Scientist: The target is a Bacteroidota methyltransferase small domain-containing protein, or possibly one domain of it, and the design is an 85-residue minibinder.

Target sequence: MGTSGNRKMVFKRFTVFDEKCAMKIGTDGVTLGAWASSSFPANKIADIGSGSGVVALMLAQRFPNSSITAIELEPLAAEQSRENFISSPFSSRLKCVEMSFQEWADIQTNDSVLDLVVSNPPFFHGKPKSPFHARNLARHDDFLNIDDLFNGAKKVLIEGGVFALVWPLEREEDLMRSAEANDFSITKRCEIRPRPDRPAVRFLVEFKKVSSINENSEKTERSVITLETGEGGGRNFTKEYSQLMSDFFLNK

Starting binder: MSEEMKEILSRMDDMVRYGSAGSLLVEITLLVEKKKPKTREEYREVMKEYFKEVQDIELTEEKAKEASELFLRFLKEEYGDVEVE

This is the structural model for those sequences.
Amino acid sequence: MGTSGNRKMVFKRFTVFDEKCAMKIGTDGVTLGAWASSSFPANKIADIGSGSGVVALMLAQRFPNSSITAIELEPLAAEQSRENFISSPFSSRLKCVEMSFQEWADIQTNDSVLDLVVSNPPFFHGKPKSPFHARNLARHDDFLNIDDLFNGAKKVLIEGGVFALVWPLEREEDLMRSAEANDFSITKRCEIRPRPDRPAVRFLVEFKKVSSINENSEKTERSVITLETGEGGGRNFTKEYSQLMSDFFLNK
Amino acid sequence: MSEEMKEILSRMDDMVRYGSAGSLLVEITLLVEKKKPKTREEYREVMKEYFKEVQDIELTEEKAKEASELFLRFLKEEYGDVEVE
């Protein structure tokens, strides 16, 4: 059978179309949207590289007093996210800005105002340079992309504001080095495990923006979330993942 | 983003169980960097290994060929010249 038209994912309170997006809705983004937290009720939120806007929509549901800016450079994805925002019950609190994150962060006033920044970064930010050359290790371009992410987040977050993201475990050291260089202290780290008998390859992480007088006295909360039980051929979510997603997924 | 990359991402998305097409391509690139395949058959074996171990999917030979061909197109698009025997 051919396609029935617009590709979509139906949640309990909203529907997200992603056909115009080169990058479709995936497990990392929806898990981040349900998992990301803040030290205070989040009133002003940004979603970096928002794609279809799925994470922004989930945050709008979780933080009912929030104003959310989705930042998306790709024109068709930005168009898709705007359509999804307009058709949602949260439309008055969501907007999409068609711009790179670095450019957007640079044009904000010097008053840091966001409580929470989230990102499920596109593979281009974490991509290795070239697998065919010995010299592709530790390239400056890869380091600068990570540093640009934290630099932008630092400009827009309040003191004690939270930056939450998904990241590959194999690149964790690069992430931690850049976070420390940009005055971010890790507060939560959650490995995403596909099944009980399989290792995680990606993790969720939260960083808090700190000043030089706010030491890293807080201990990092460390956890694991396992997505599926490993039974059969279908998606059999674990009890813990079903509970995390319970306000979003259409359950039985 | 180029039309070629959009097509690659769209077709890779149909194969993803965990994560996204983007994370899949990054993870395979890292595995290729370690394994250094040189022939089309070796690329197919990398695909079978990646999907079995990371995505919990046993690829058919047809799907392994499709995945390897899409990945080689990705490498050409992102890195340019790719030598494969």
């Amino acid at each position: 059978m051919g396609t029935s038209g617009n590709r979509k994912m139906v949640f309990k309170r909203f529907t997200v179309f992603d056909e115009k997006c080169a990058m479709k809705i995936g497990t990392d983004g929806v898990t981040l949207g349900a998992w990301a937290s803040s030290s205070f009720p989040a009133n002003k939120i940004a979603d970096i590289g928002s794609g279809s806007g799925v994470v922004a929509l989930m945050l709008a549901q979780r933080f009912p007093n929030s104003s959310i800016t989705a930042i998306e450079l790709e024109p068709l994805a930005a168009e898709q996210s705007r359509e999804n925002f307009i058709s949602s019950p949260f439309s008055s609190r969501l907007k999409c800005v068609e711009m790179s994150f670095q450019e957007w962060a640079d044009i904000q006033t010097n008053d840091s105002v966001l409580d929470l920044v989230v990102s499920n970064p596109p593979f281009f930010h974490g991509k290795p340079k070239s697998p065919f050359h010995a010299r592709n290790l530790a390239r400056h371009d890869d380091f600068l992309n990570i540093d640009d992410l934290f630099n932008g987040a630092k400009k827009v977050l309040i003191e004690g504001g939270v930056f939450a993201l998904v990241w590959p475990l194999e690149r964790e050291e690069d992430l931690m080095r850049s976070a420390e260089a940009n005055d971010f202290s890790i507060t939560k780290r959650c490995e995403i495990r596909p099944r009980p008998d399989r290792p995680a390859v990606r993790f969720l992480v939260e960083f808090k923006k700190v000043s030089s007088i706010n030491e890293n006295s807080e201990k990092t909360e460390r956890s694991v979330i396992t997505l599926e039980t490993g039974e059969g051929g279908g998606r059999n979510f674990t009890k813990e993942y079903s509970q995390l997603m319970s306000d979003f997924f259409l359950n039985k | 983003m180029s039309e070629e990359m959009k097509e690659i991402l769209s077709r890779m998305d149909d194969m993803v169980r965990y994560g996204s097409a983007g994370s899949l391509l990054v993870e395979i690139t890292l595995l290729v960097e370690k394994k250094k395949p040189k022939t089309r058959e070796e690329y197919r074996e990398v695909m079978k290994e990646y999907f079995k171990e990371v995505q919990d999917i046993e690829l058919t030979e047809e799907k392994a060929k499709e995945a390897s061909e899409l990945f080689l197109r990705f490498l050409k698009e992102e890195y340019g010249d790719v030598e494969v025997e």

What is the site like?

Colleague: It is mostly loops, with a stretch rich in proline and phenylalanine from the target's F123 to F132, and charged residues including R7, E170, R195, R198, R202 and E228. Every structure and outcome here comes from prediction, and no binding is measured.

Scientist: I'll put changes to the binder's current best, the parent sequence. Its R17 forms a salt bridge with the target's E228, G19 hydrogen-bonds to T27, and D56 pairs with R195 and R198. What's the likely effect of R17F, G19Q and D56W?

Colleague: Likely a large loss in predicted binding, with no reliable placement on the target. Removing salt bridges and enlarging a loop glycine could each contribute.

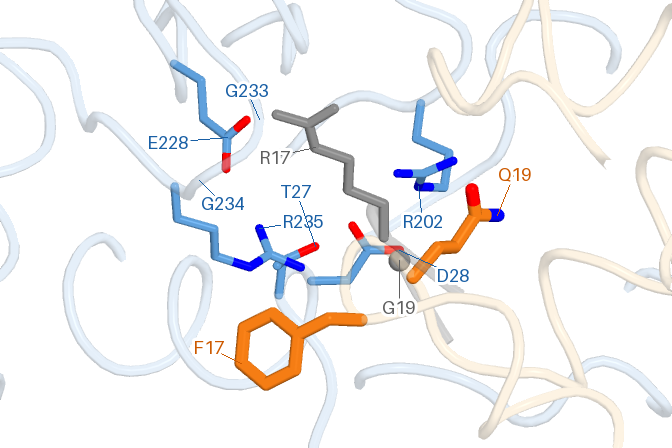
R17F and G19Q, overlaid on the parent's pose near target T27 and E228, with old side chains gray, new ones orange and target residues blue. These views use one predicted model apiece and draw its polar contacts as dashes; the text counts only contacts that most of the models share.

Scientist: Next come R17Y, G22Y and V82N. Besides reaching E228, R17 hydrogen-bonds to the target's R235. G22 grazes M23 and F123, and V82 rests on F132. Is this expected to be a better binder?

Colleague: No, it's predicted to be far poorer, and its position is uncertain. Both variants with an aromatic at 17 give up the E228 salt bridge, though neither isolates that change.

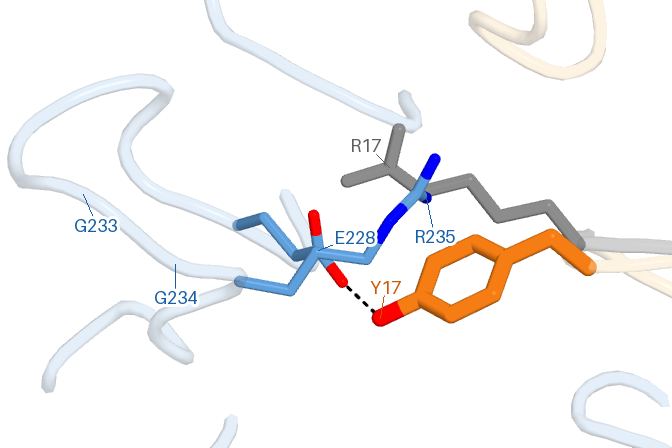
R17Y beside target E228 and R235.

Scientist: Binder K6 touches the target's A22, D56 pairs with R195 and R198, and F74 brushes K127. How do K6S, D56L and F74L affect the favourability of binding?

Colleague: It goes down sharply in the prediction, leaving no dependable complex. Leucine may suit those arginines poorly, but the other changes could matter too.

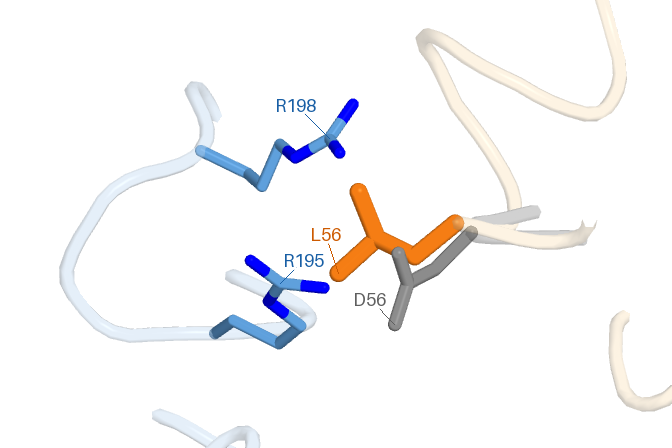
D56L, overlaid on the parent's pose beside target R195 and R198.

Scientist: V32, in the binder's second helix, lies against the target's P131. Could V32I weaken the interaction?

Colleague: Unlikely; it is expected to stay similar. Isoleucine only skims P131, and binder M1 loses contact with F124. The extra carbon seems to find nothing to fill, so valine stays.

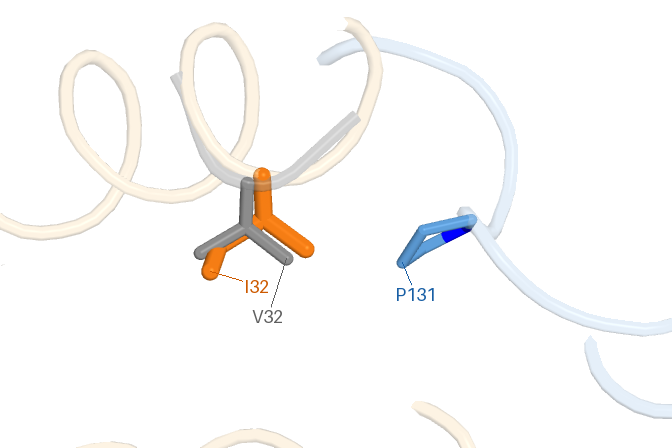
V32I beside target P131.

Scientist: In the same helix, L30 contacts the target's P128 and E170. Does L30M hurt binding?

Colleague: No, predicted binding is essentially unchanged. Methionine keeps those partners and reaches R171, while M1 again leaves F124. Either hydrophobic side chain seems adequate, and leucine is retained.

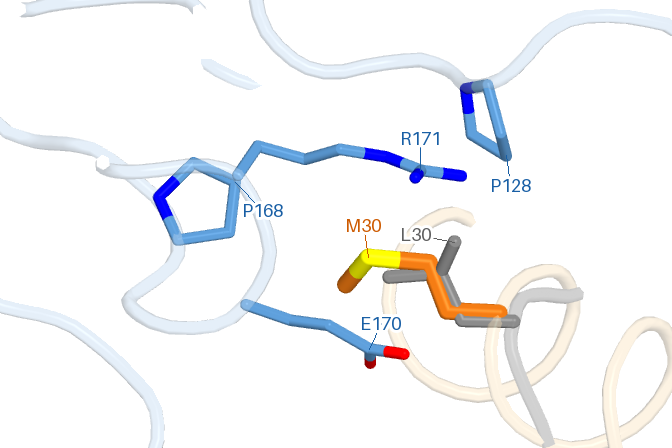
L30M among target P128, E170 and R171.

Scientist: E27, also in that helix, forms a salt bridge with R202 on a target strand. Is the E27D variant predicted to bind more weakly or more strongly?

Colleague: More strongly, according to the prediction. Aspartate keeps the same bridge, so the contacts don't explain the gain, though a shorter side chain may give up less freedom on binding. E27D joins the parent sequence.

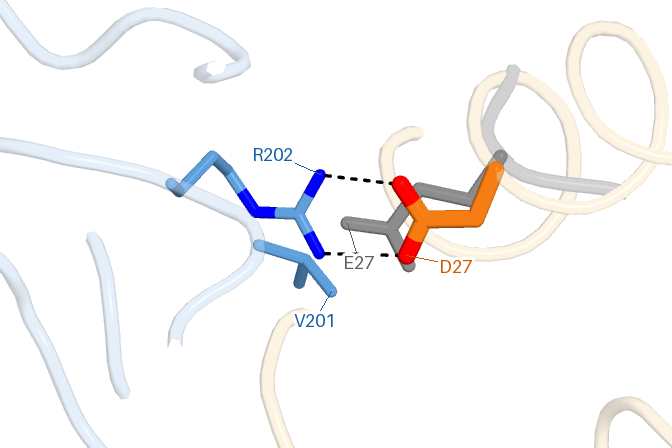
E27D near target V201 and R202.

Scientist: Binder G19 makes a backbone-to-backbone hydrogen bond with T27, S23 touches R202, and L25 just reaches F123. What's the likely effect of G19L, S23D and L25I?

Colleague: Likely a loss in modelled binding. L19 still bonds to T27 and meets D28 and R202, while I25 contacts F124. D23 gains a salt bridge with R202 but sits near the target's negative D28. The binder shifts, and its D13 loses a bridge to R7. Repulsion and displacement may outweigh the new contacts.

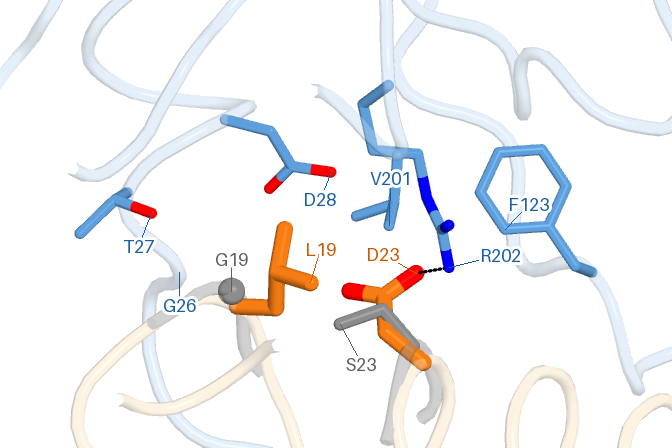
G19L and S23D near target T27, D28 and R202.

Scientist: Now D13E, S23A and E78R. D13, in the first helix, pairs with the target's R7, and S23 touches R202. E78, in the fourth helix, lies against F124 and pairs with K127. Is this variant expected to be a better binder?

Colleague: No, it's predicted to be much poorer, with no convincing bound arrangement. The longer acid at 13, the lost hydroxyl at 23 and the charge reversal at 78 can't be judged separately here.

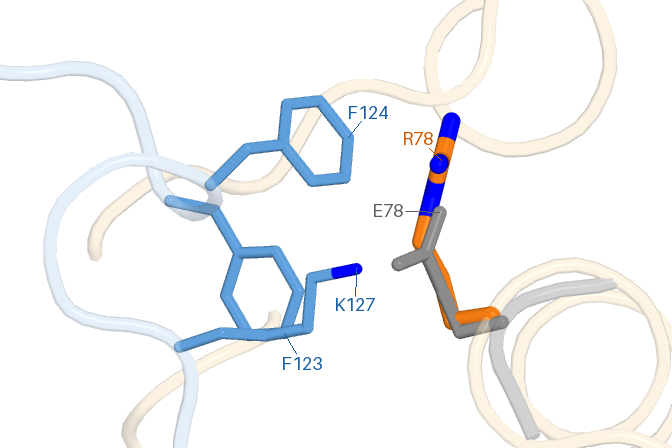
E78R, overlaid on the parent's pose near target F124 and K127.

Scientist: V54, in the third helix, touches the target's V201. How does V54Y affect the favourability of binding?

Colleague: It is predicted to be about the same. Tyrosine meets V201 and gains no other partner, which may be why its size adds nothing. The parent sequence stands.

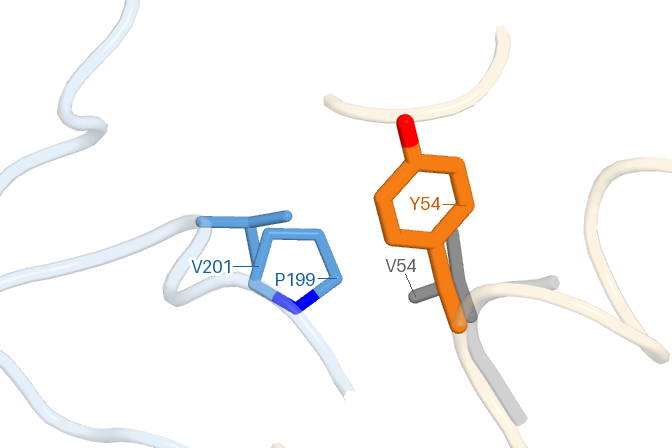
V54Y near target P199 and V201.

Scientist: Binder D13 bridges to R7, E33 grazes K129, P131 and R171, and K34 pairs with E170. Could D13R, E33A and K34S weaken the interaction?

Colleague: Yes, they are expected to weaken it greatly, and the binder has no trustworthy position. Arginine would face the positive R7, and serine cannot replace lysine's salt bridge. Either could contribute.

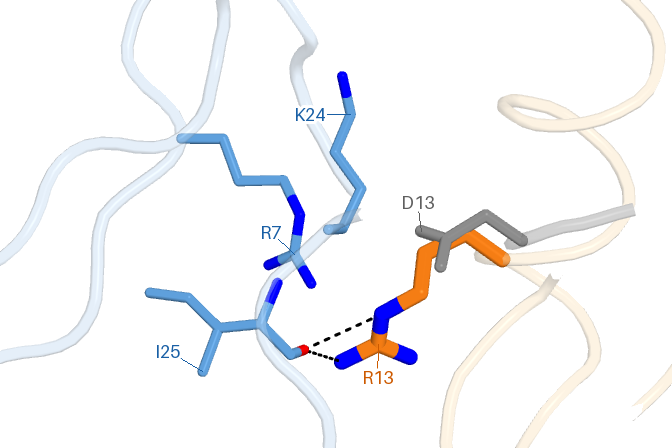
D13R near target R7 and K24.

Scientist: Binder L9 rests on the target's M23, E78 pairs with K127, and E83 lightly contacts F132. Do L9Y, E78K and E83K hurt binding?

Colleague: Yes, predicted binding suffers badly, and no clear complex emerges. Tyrosine might crowd M23, or the charge reversals might disturb this arrangement, but the cause is unresolved.

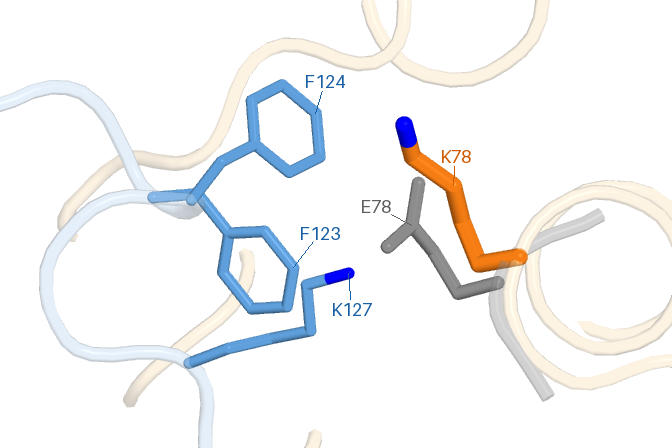
E78K, overlaid on the parent's pose near target F124 and K127.

Scientist: L75, in the fourth helix, sits against the target's F132. Would the L75M variant be expected to bind more weakly or more strongly?

Colleague: Probably neither; they're predicted to be roughly equal. Methionine contacts P131 instead, binder Y18 gains L227, and M1 loses a hydrogen bond to E74. It looks like an even trade, and leucine remains.

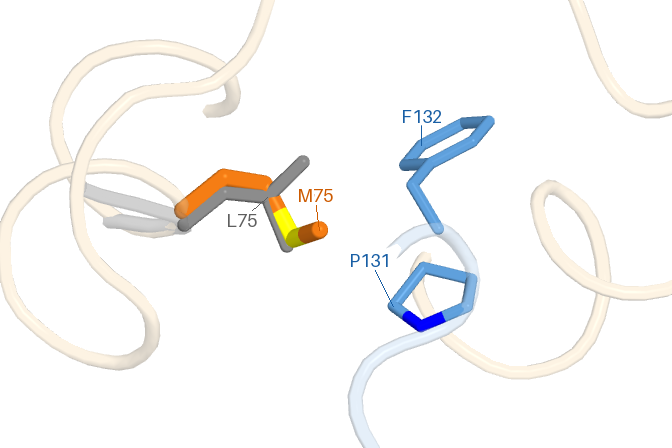
L75M beside target P131 and F132.

Scientist: Binder G22 skims M23 and F123, V26 touches F123, and V54 touches V201. What's the likely effect of G22D, V26Y and V54Y?

Colleague: Likely a gain in predicted binding, and all are carried forward. D22 settles against M23. Y26 keeps F123, reaches P168 and hydrogen-bonds to E170, a setting that suits a ring with a polar tip. Y54 still meets V201, while S23 leaves R202 and M1 loses its bond to E74. V54Y made little difference alone, so the gain probably involves 22, 26 or both.

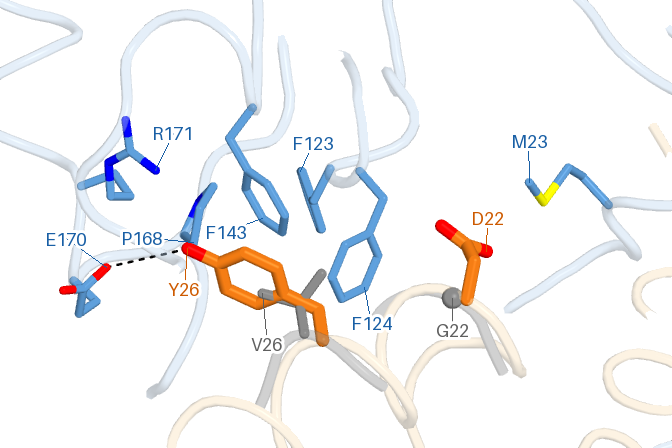
V26Y and G22D among target M23, F123, P168 and E170.

Scientist: Next are S20N, D56N and E78R. Binder S20 brushes K24 and G26, D56 bridges to R195, and E78 now only grazes F124. Is this expected to be a better binder than the parent sequence?

Colleague: Yes, it's predicted to be better, and becomes the parent sequence. The binder shifts. R78 lies against F124 and P128, hydrogen-bonds to the backbone of H125, G126 and D142, and forms a salt bridge with D142. N56 touches R195 without a bridge, and N20 remains peripheral, near K24 and N120. Elsewhere, D22 gains P122 and S23 regains R202.

Arginine's reach and hydrogen-bond donors plausibly help, though no variant isolates it. E78R also appeared in a much poorer variant, with different companions and when E78 still paired with K127, so context may matter.

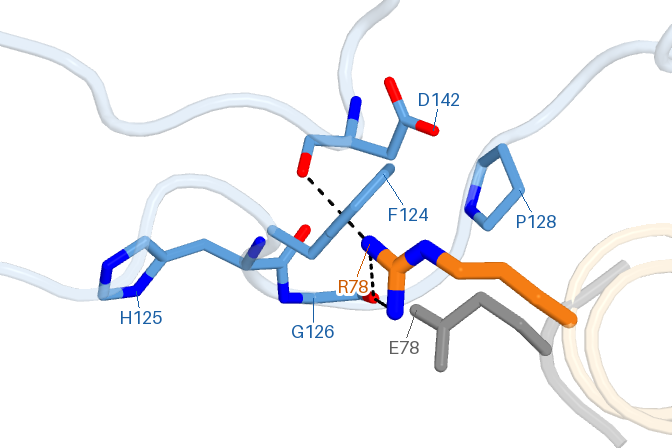
E78R among target F124, H125, G126, P128 and D142.

Scientist: Binder Y26 now contacts F123, F124, F143, P168 and E170. E53 bonds to R195 and pairs with R198, and R78 holds the loop around H125 as well as D142. How do Y26E, E53D and R78S affect the favourability of binding?

Colleague: It is predicted to drop steeply, with no credible placement. Glutamate would replace a ring with a negative charge near E170, serine lacks arginine's reach, and aspartate might fall short of R198. Their shares are unknown, and none is kept.

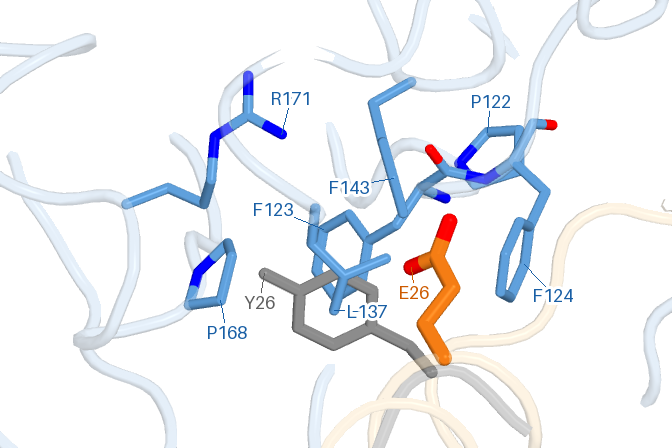
Y26E, overlaid on the parent's pose near target F123, F124, F143 and P168.

Scientist: Which design comes out best overall?

Colleague: The one carrying S20N, G22D, V26Y, E27D, V54Y, D56N and E78R. It is predicted to bind far better than the start, with a confidently modelled interface.

Final binder: MSEEMKEILSRMDDMVRYGNADSLLYDITLLVEKKKPKTREEYREVMKEYFKEYQNIELTEEKAKEASELFLRFLKERYGDVEVE

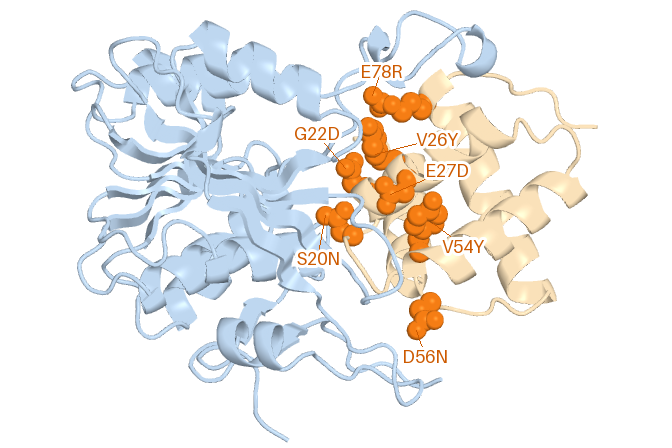
The final complex, with the target pale blue, the binder pale orange and side chains that differ from the start as orange spheres.

Scientist: So what does this target want from a binder?

Colleague: The predictions favor aspartate over glutamate at binder position 27, facing R202, the only gain traced to a single change. They also favor combinations with aspartate at 22 near M23, tyrosine at 26 between the target's phenylalanines and E170, and arginine at 78 reaching the loop backbone and D142.

The best design keeps D13 with R7, R17 and Y18 with E228, G19 with T27, and E53 with R198. Hydrophobic L9 and L75 cover M23 and F132, and Y79 reaches F132 and D142. Position 56 can be neutral and polar, while the hydrophobic swaps at 30, 32, 54 and 75 offer little alone.

The predictions argue against bulk at 19, an acid at 23 near D28, a positive charge at 13, aromatics at 17, large hydrophobic residues at 56, and stripping out Y26 and R78. Each of those warnings comes from combined changes, so the individual causes remain inferences.